Side-chain changes in a minibinder against thioredoxin

The target is thioredoxin, a small redox protein that uses a pair of cysteines to reduce disulfides in other proteins.

Target sequence: MTNCIVELTDGIFKQYILESKKAVLVDFWAEWCNPCKILAPILEDIAKEYEHKLIVTKINIDKNPNTAPKYSIRGIPALLLFKNSELVGTKVGALSKVQLKDFLNLYLK

Starting minibinder, 70 residues: SKREVLRTILLTINGEEDKYMAMLAFRPFFRAHEELRIHEERIKAALASGDDEYLKRELRKFYRAVRRVQ

A model of the two together, with the target as the first chain:
């Protein structure tokens, strides 16, 4: 099955953000996080709708413990939006599709 | 540290700390104290259940266990 969401790890995170030509949305999640599961299908829809200007990624914080502390993440699910290798926006908590599109449209044209 | 873990447990029970991020904070402690691994499994199960009272009970059990380690 084709998956539009790219999986990141502690080892590749920084380089992926630096090298990306598109904006990168990163979902910080864990398997034991119920609101993360609510957000997942919404992110799949967004990955398809925004494929021309956005790469949707995810990083499992249970398996990759070193990245979240670097960004002072205080809750999950957390969505970090990177543009031109810079963090431009954050959201914490499960969002509706409308809320997520509103957030993205602030930074993406 | 043991002191930081005990504080985090209490803050999480009181809703002052994000319960999912608290689990990340506990990870170095679980690695240092293999005898506490059962608590990690139980807390993860409680988090996945969505049952806050179950989570609080497991956190209280974990708190007591942490107090007993060196």
């Amino acid at each position: 099955m084709t998956n539009c969401i790219v999986e990141l790890t502690d080892g590749i995170f920084k380089q992926y953000i630096l090298e990306s030509k598109k904006a990168v949305l990163v979902d910080f999640w864990a398997e034991w996080c119920n609101p993360c599961k609510i957000l997942a299908p919404i992110l799949e829809d967004i990955a398809k709708e925004y494929e021309h200007k956005l790469i949707v990624t995810k990083i499992n914080i249970d398996k990759n413990p070193n990245t979240a502390p670097k960004y002072s993440i205080r809750g999950i699910p957390a969505l970090l939006l990177f543009k031109n290798s810079e963090l431009v926006g954050t959201k914490v908590g499960a969002l509706s599709k409308v809320q997520l599109k509103d957030f993205l449209n602030l930074y993406l044209k | 540290s043991k002191r930081e873990v005990l504080r985090t447990i209490l803050l999480t029970i009181n809703g002052e700390e994000d319960k999912y991020m608290a689990m990340l904070a506990f990870r170095p402690f679980f690695r240092a104290h293999e005898e506490l691994r059962i608590h990690e499994e139980r807390i993860k199960a409680a988090l996945a259940s969505g049952d806050d009272e179950y989570l609080k009970r497991e956190l209280r059990k974990f708190y007591r266990a942490v107090r007993r380690v060196q």

The site on the target is mostly loop, comprising E31, W32, C33, I61, D62, P65 and I73 through I76, with N34 and P35 in a helix. None of these binders has been made or tested, so all structures and binding effects are predictions. Each mutant is built on and compared with the working design, the best one so far, beginning with the starting sequence.

The first mutant changes M to Q at position 23, where methionine in the binder's second helix lies against target W32. Its predicted affinity comes out far behind that of the working design. No reliable bound arrangement emerges, perhaps because a polar amide is a poor partner for the tryptophan ring here.

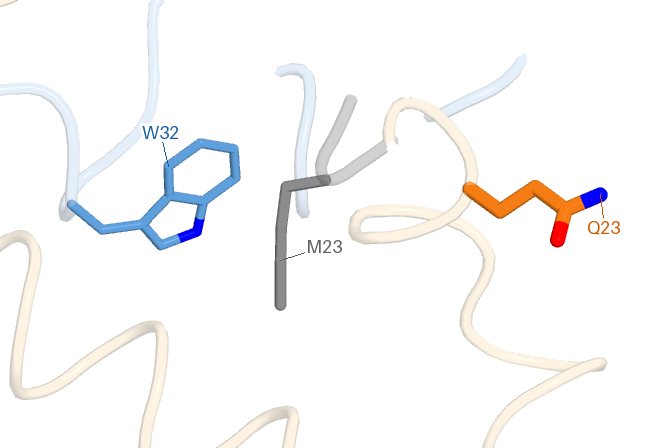
M to Q at position 23 beside target W32, overlaid on the earlier pose, with the old side chain gray, the new one orange and target residues blue. These views use one predicted model apiece and draw its polar contacts as dashes; the text follows the consensus of the predictions, so the two can differ.

Another mutant pairs D to Q at position 18, a loop residue touching target G75, with M to Y at position 21, a second-helix residue touching target R74 and G75. With both in place, predicted binding is about the same, and neither is kept. Q18 only grazes the target, while Y21 adds target I61, A68 and I73, including a hydrogen bond to the I73 backbone, and binder A48 reaches target W32. The added contacts bring no net gain.

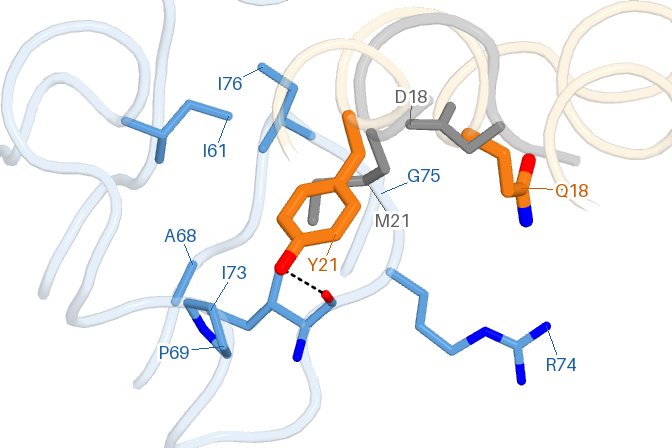
M to Y at position 21 and D to Q at position 18, with target I61, A68 and I73 through I76.

Next come Y to D at position 20 and G to S at position 50. The second-helix tyrosine covers target W32, C33, P35 and I76, and the loop glycine brushes target N34. Following these changes, the target is expected to be bound far worse. The binder cannot be placed with confidence. Trading a broad ring for a charge is the likelier cause, though the changes are not separated.

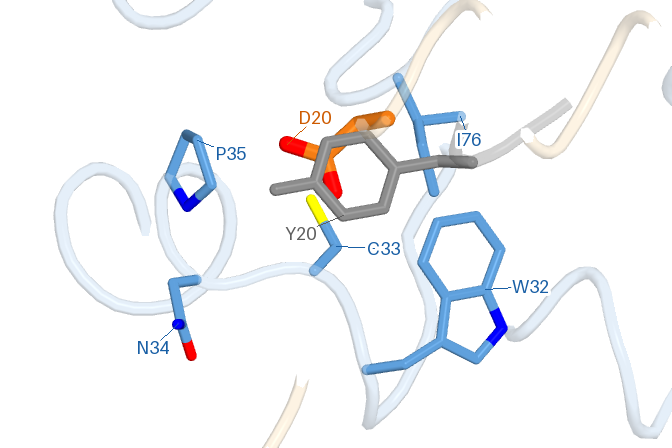
Y to D at position 20, with target W32 through P35 and I76.

The change K to F at position 44 replaces a third-helix lysine that rests on target W32 and forms a salt bridge with target D62. Changed this way, the binder is predicted to bind less strongly. Its placement is uncertain, plausibly because phenylalanine cannot pair with the aspartate's charge.

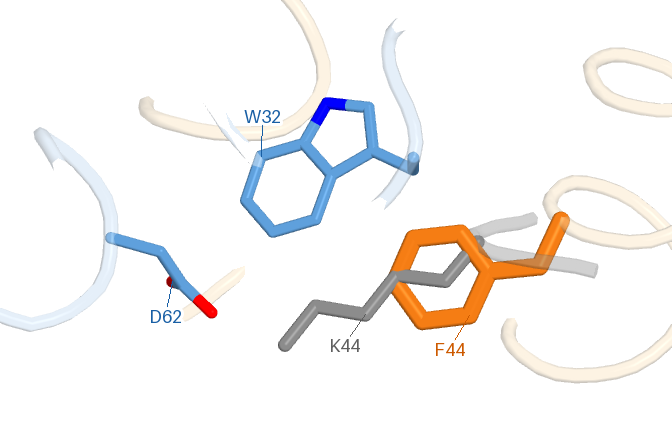
K to F at position 44, with target W32 and D62.

M to W at position 23 again replaces the methionine against target W32. What this produces in the model is weaker binding. There is no dependable complex to inspect, but a bulky, rigid ring may not fit where a flexible chain does.

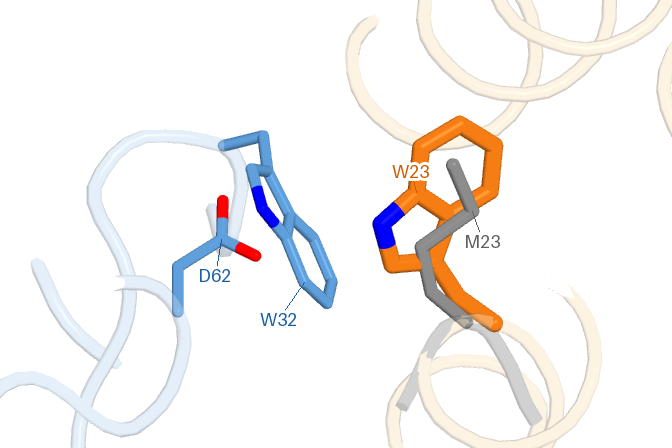
M to W at position 23, with target W32 and D62.

M to S at position 21 shortens the side chain lying on target R74 and G75. The predicted interaction benefits greatly, and this becomes the working design. S21 hydrogen-bonds to the backbone of target R74, binder L24 now meets target W32 and I76, and binder A48 also reaches W32. A smaller residue probably lets the helix settle against the target loop.

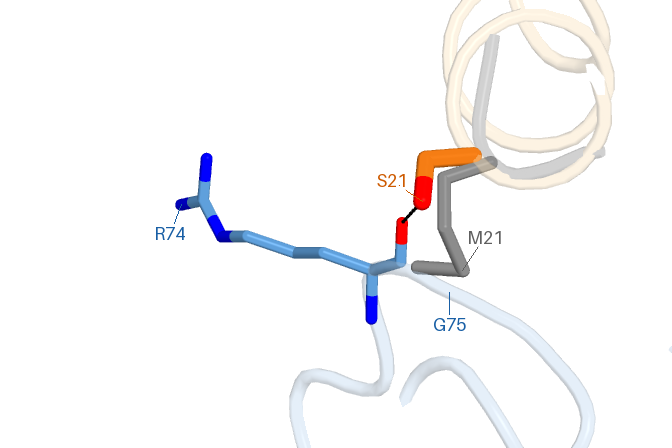
M to S at position 21, with target R74 and G75 and the old binder overlaid on the new pose.

The next mutant combines S to A at position 21 with A to S at position 48. S21 bonds to the target R74 backbone, while A48, in the third helix, touches target W32 and bonds through its own backbone to target N34. Predicted affinity comes out ahead, and both changes are kept. A21 only skims R74 and G75, and S48 retains the N34 bond but leaves W32. These contacts do not explain the gain, though they suggest that smallness at position 21 matters more than the hydrogen bond.

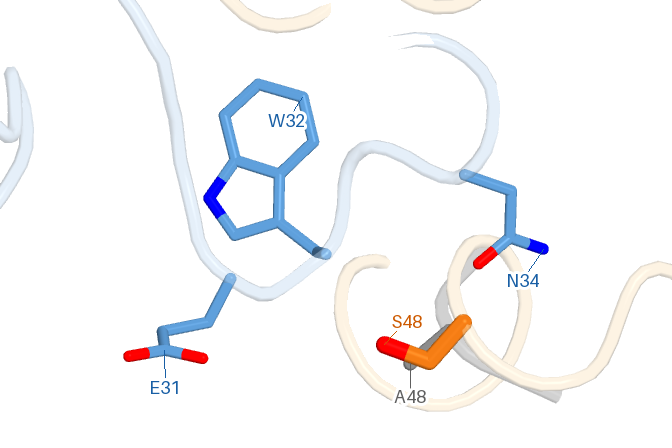
A to S at position 48, with target E31, W32 and N34.

L to Q at position 24 comes with R to D at position 27, both in the second helix. The leucine sits among target W32, I61 and I73 through I76, and the arginine touches target I61 and P65 and bonds to the I61 backbone. With these in place, computed binding is far weaker. No convincing complex forms. Burying an amide or bringing a negative charge near target D62 could each be responsible.

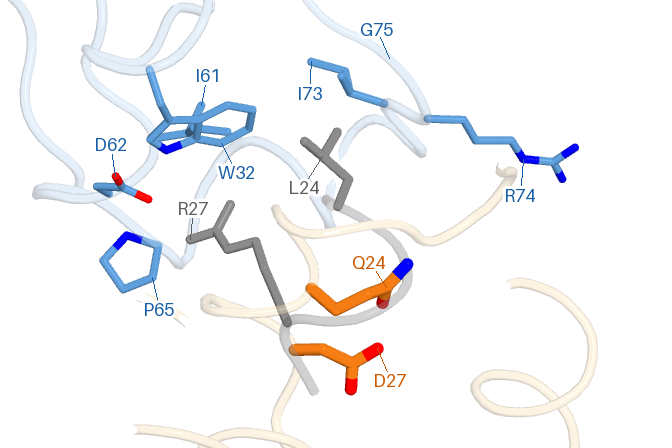
L to Q at position 24 and R to D at position 27, overlaid on the earlier pose, with target W32, I61, D62, P65 and I73 through G75.

Y to F at position 20 removes the hydroxyl from the ring on target W32, C33 and P35, while A to Q at position 21 lengthens the residue skimming target R74 and G75. Following both, the target is predicted to be bound far worse. Both positions keep their contacts, but binder L24 loses target I61. Glutamine may crowd the helix away, although the missing hydroxyl could also matter.

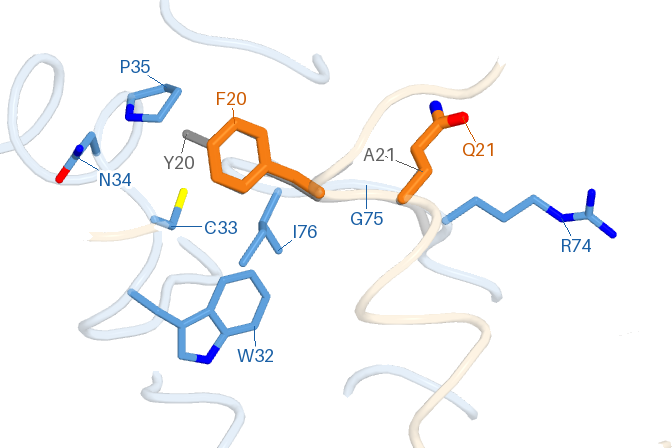
Y to F at position 20 and A to Q at position 21, with target W32 through P35 and R74 through I76.

R to M at position 27 replaces the arginine on target I61 and P65, alongside R to K at position 37, a third-helix residue without lasting target contact. So changed, the binder is expected to bind more strongly, and both changes join the working design. M27 touches only I61, and K37 stays clear of the target. A nonpolar chain may suit the isoleucine better, but neither change is tried alone.

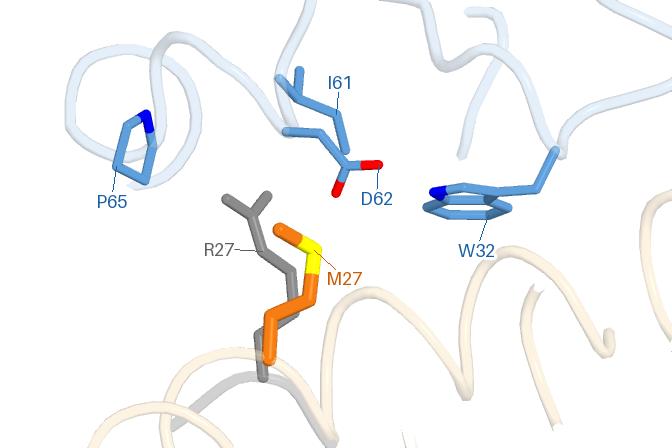
R to M at position 27, with target W32, I61, D62 and P65.

L to Y at position 47 alters a third-helix leucine that leans on target W32 and bonds through its backbone to target N34. The predicted result is weaker binding. Tyrosine keeps both interactions, so the contacts leave the loss unexplained.

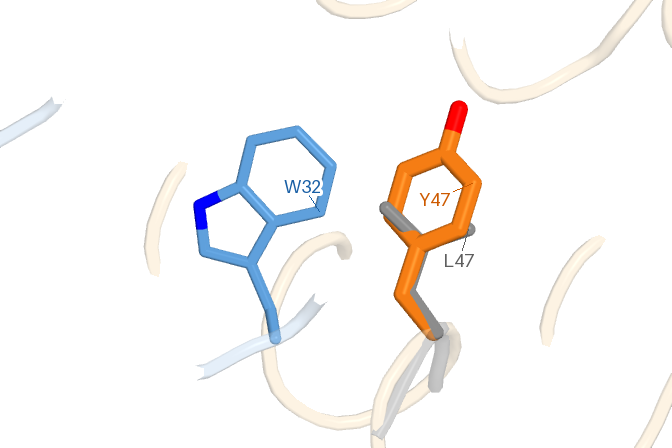
L to Y at position 47, with target W32.

M to I at position 23 puts a branched chain in place of the methionine on target W32. The modelled interaction suffers greatly. I23 still touches W32, as binder S48 now does, but binder L24 loses target I76. Branching near the backbone may shift the helix, suggesting that shape matters here as well as nonpolar character.

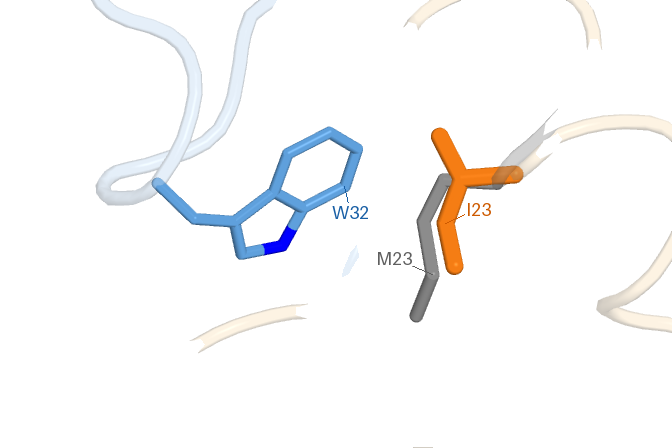
M to I at position 23, with target W32.

Y to N at position 20 is paired with S to A at position 48. The tyrosine covers target W32, C33 and P35, and the serine's backbone bonds to target N34. This mutant's predicted affinity comes out behind. A48 keeps that bond, while N20 holds W32 and C33 but misses P35. Losing the ring against the proline is a plausible cause.

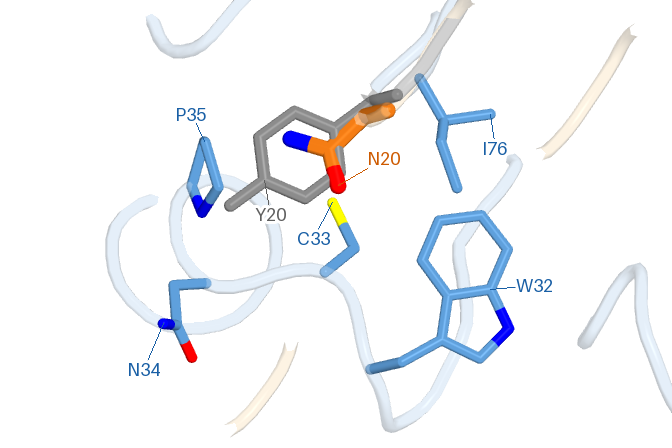
Y to N at position 20, with target W32 through P35 and I76.

R to K at position 31 alters a second-helix contact with target P65, and K to M at position 44 replaces the lysine on target W32 and D62. With both in place, predicted binding is far weaker. The binder has no trustworthy placement. Methionine resembles lysine in shape but lacks its charge, which points to the salt bridge, though position 31 may contribute.

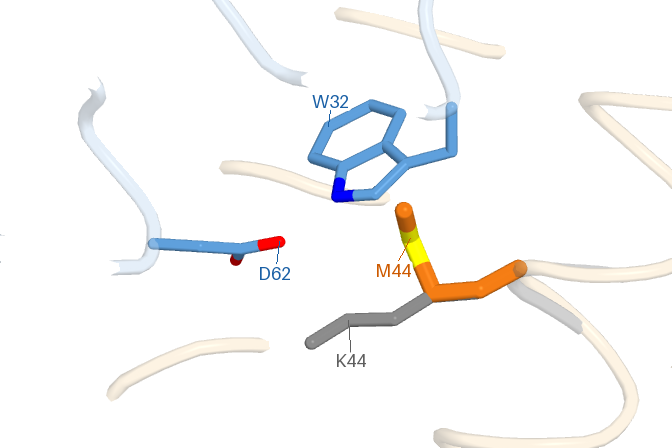
K to M at position 44, overlaid on the earlier pose, with target W32 and D62.

K to Y at position 44 and L to I at position 47 replace two residues on target W32, which also engage target D62 and N34 respectively. Following these changes, the target is expected to be bound far worse. The bound arrangement is unresolved, and both the lost charge and a different fit around the tryptophan may be involved.

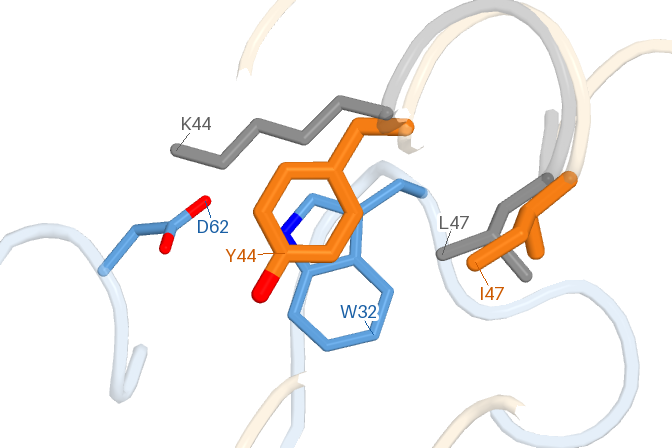
K to Y at position 44 and L to I at position 47, overlaid on the earlier pose, with target W32 and D62.

K to G at position 44 removes the side chain spanning target W32 and D62. With this change, the binder is predicted to bind far less strongly. G44 scarcely reaches W32, the salt bridge is gone, and binder L24 loses target I76. Lysine seems to supply both packing and charge, and glycine may also loosen the helix.

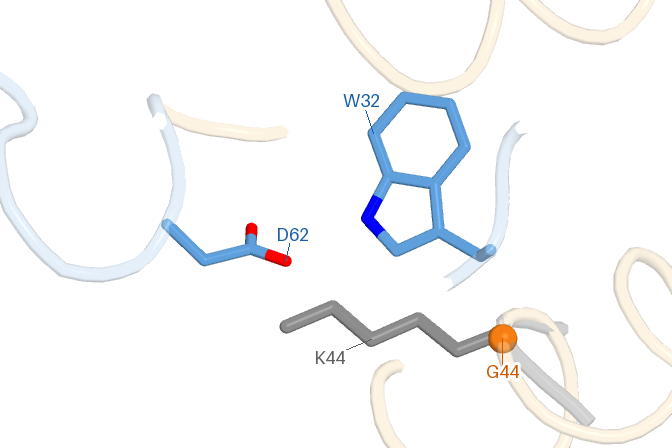
K to G at position 44, with target W32 and D62.

The best design overall differs from the start by A21, M27, K37 and S48. It is predicted to bind far better than the start, with a confidently modelled interface.

Its sequence: SKREVLRTILLTINGEEDKYAAMLAFMPFFRAHEELKIHEERIKAALSSGDDEYLKRELRKFYRAVRRVQ

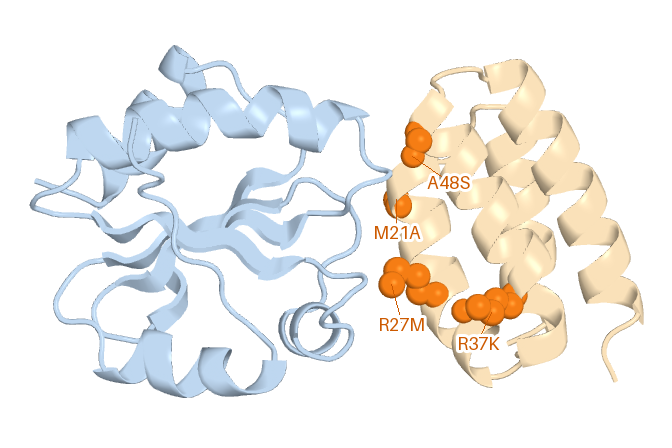
The whole final complex, with the target pale blue, the binder pale orange and side chains that differ from the start as orange spheres.

The predictions favor a binder that surrounds target W32 from two helices. That means tyrosine at position 20, extending to target P35, flexible methionine at 23, leucine at 47, and lysine at 44, which also pairs with target D62. Leucine at 24 covers target I61 and the I73 to I76 loop, apparently helped by a small residue at 21. The backbone at positions 47 and 48 bonds to target N34. Methionine at 27 and serine at 48 are favored too, though only as parts of paired changes.

The predictions argue against long side chains at 21, polar, branched or bulky replacements at 23, uncharged residues at 44 and tyrosine at 47. Paired changes also caution against small polar residues at 20 and against combining a polar residue at 24 with an acidic one at 27.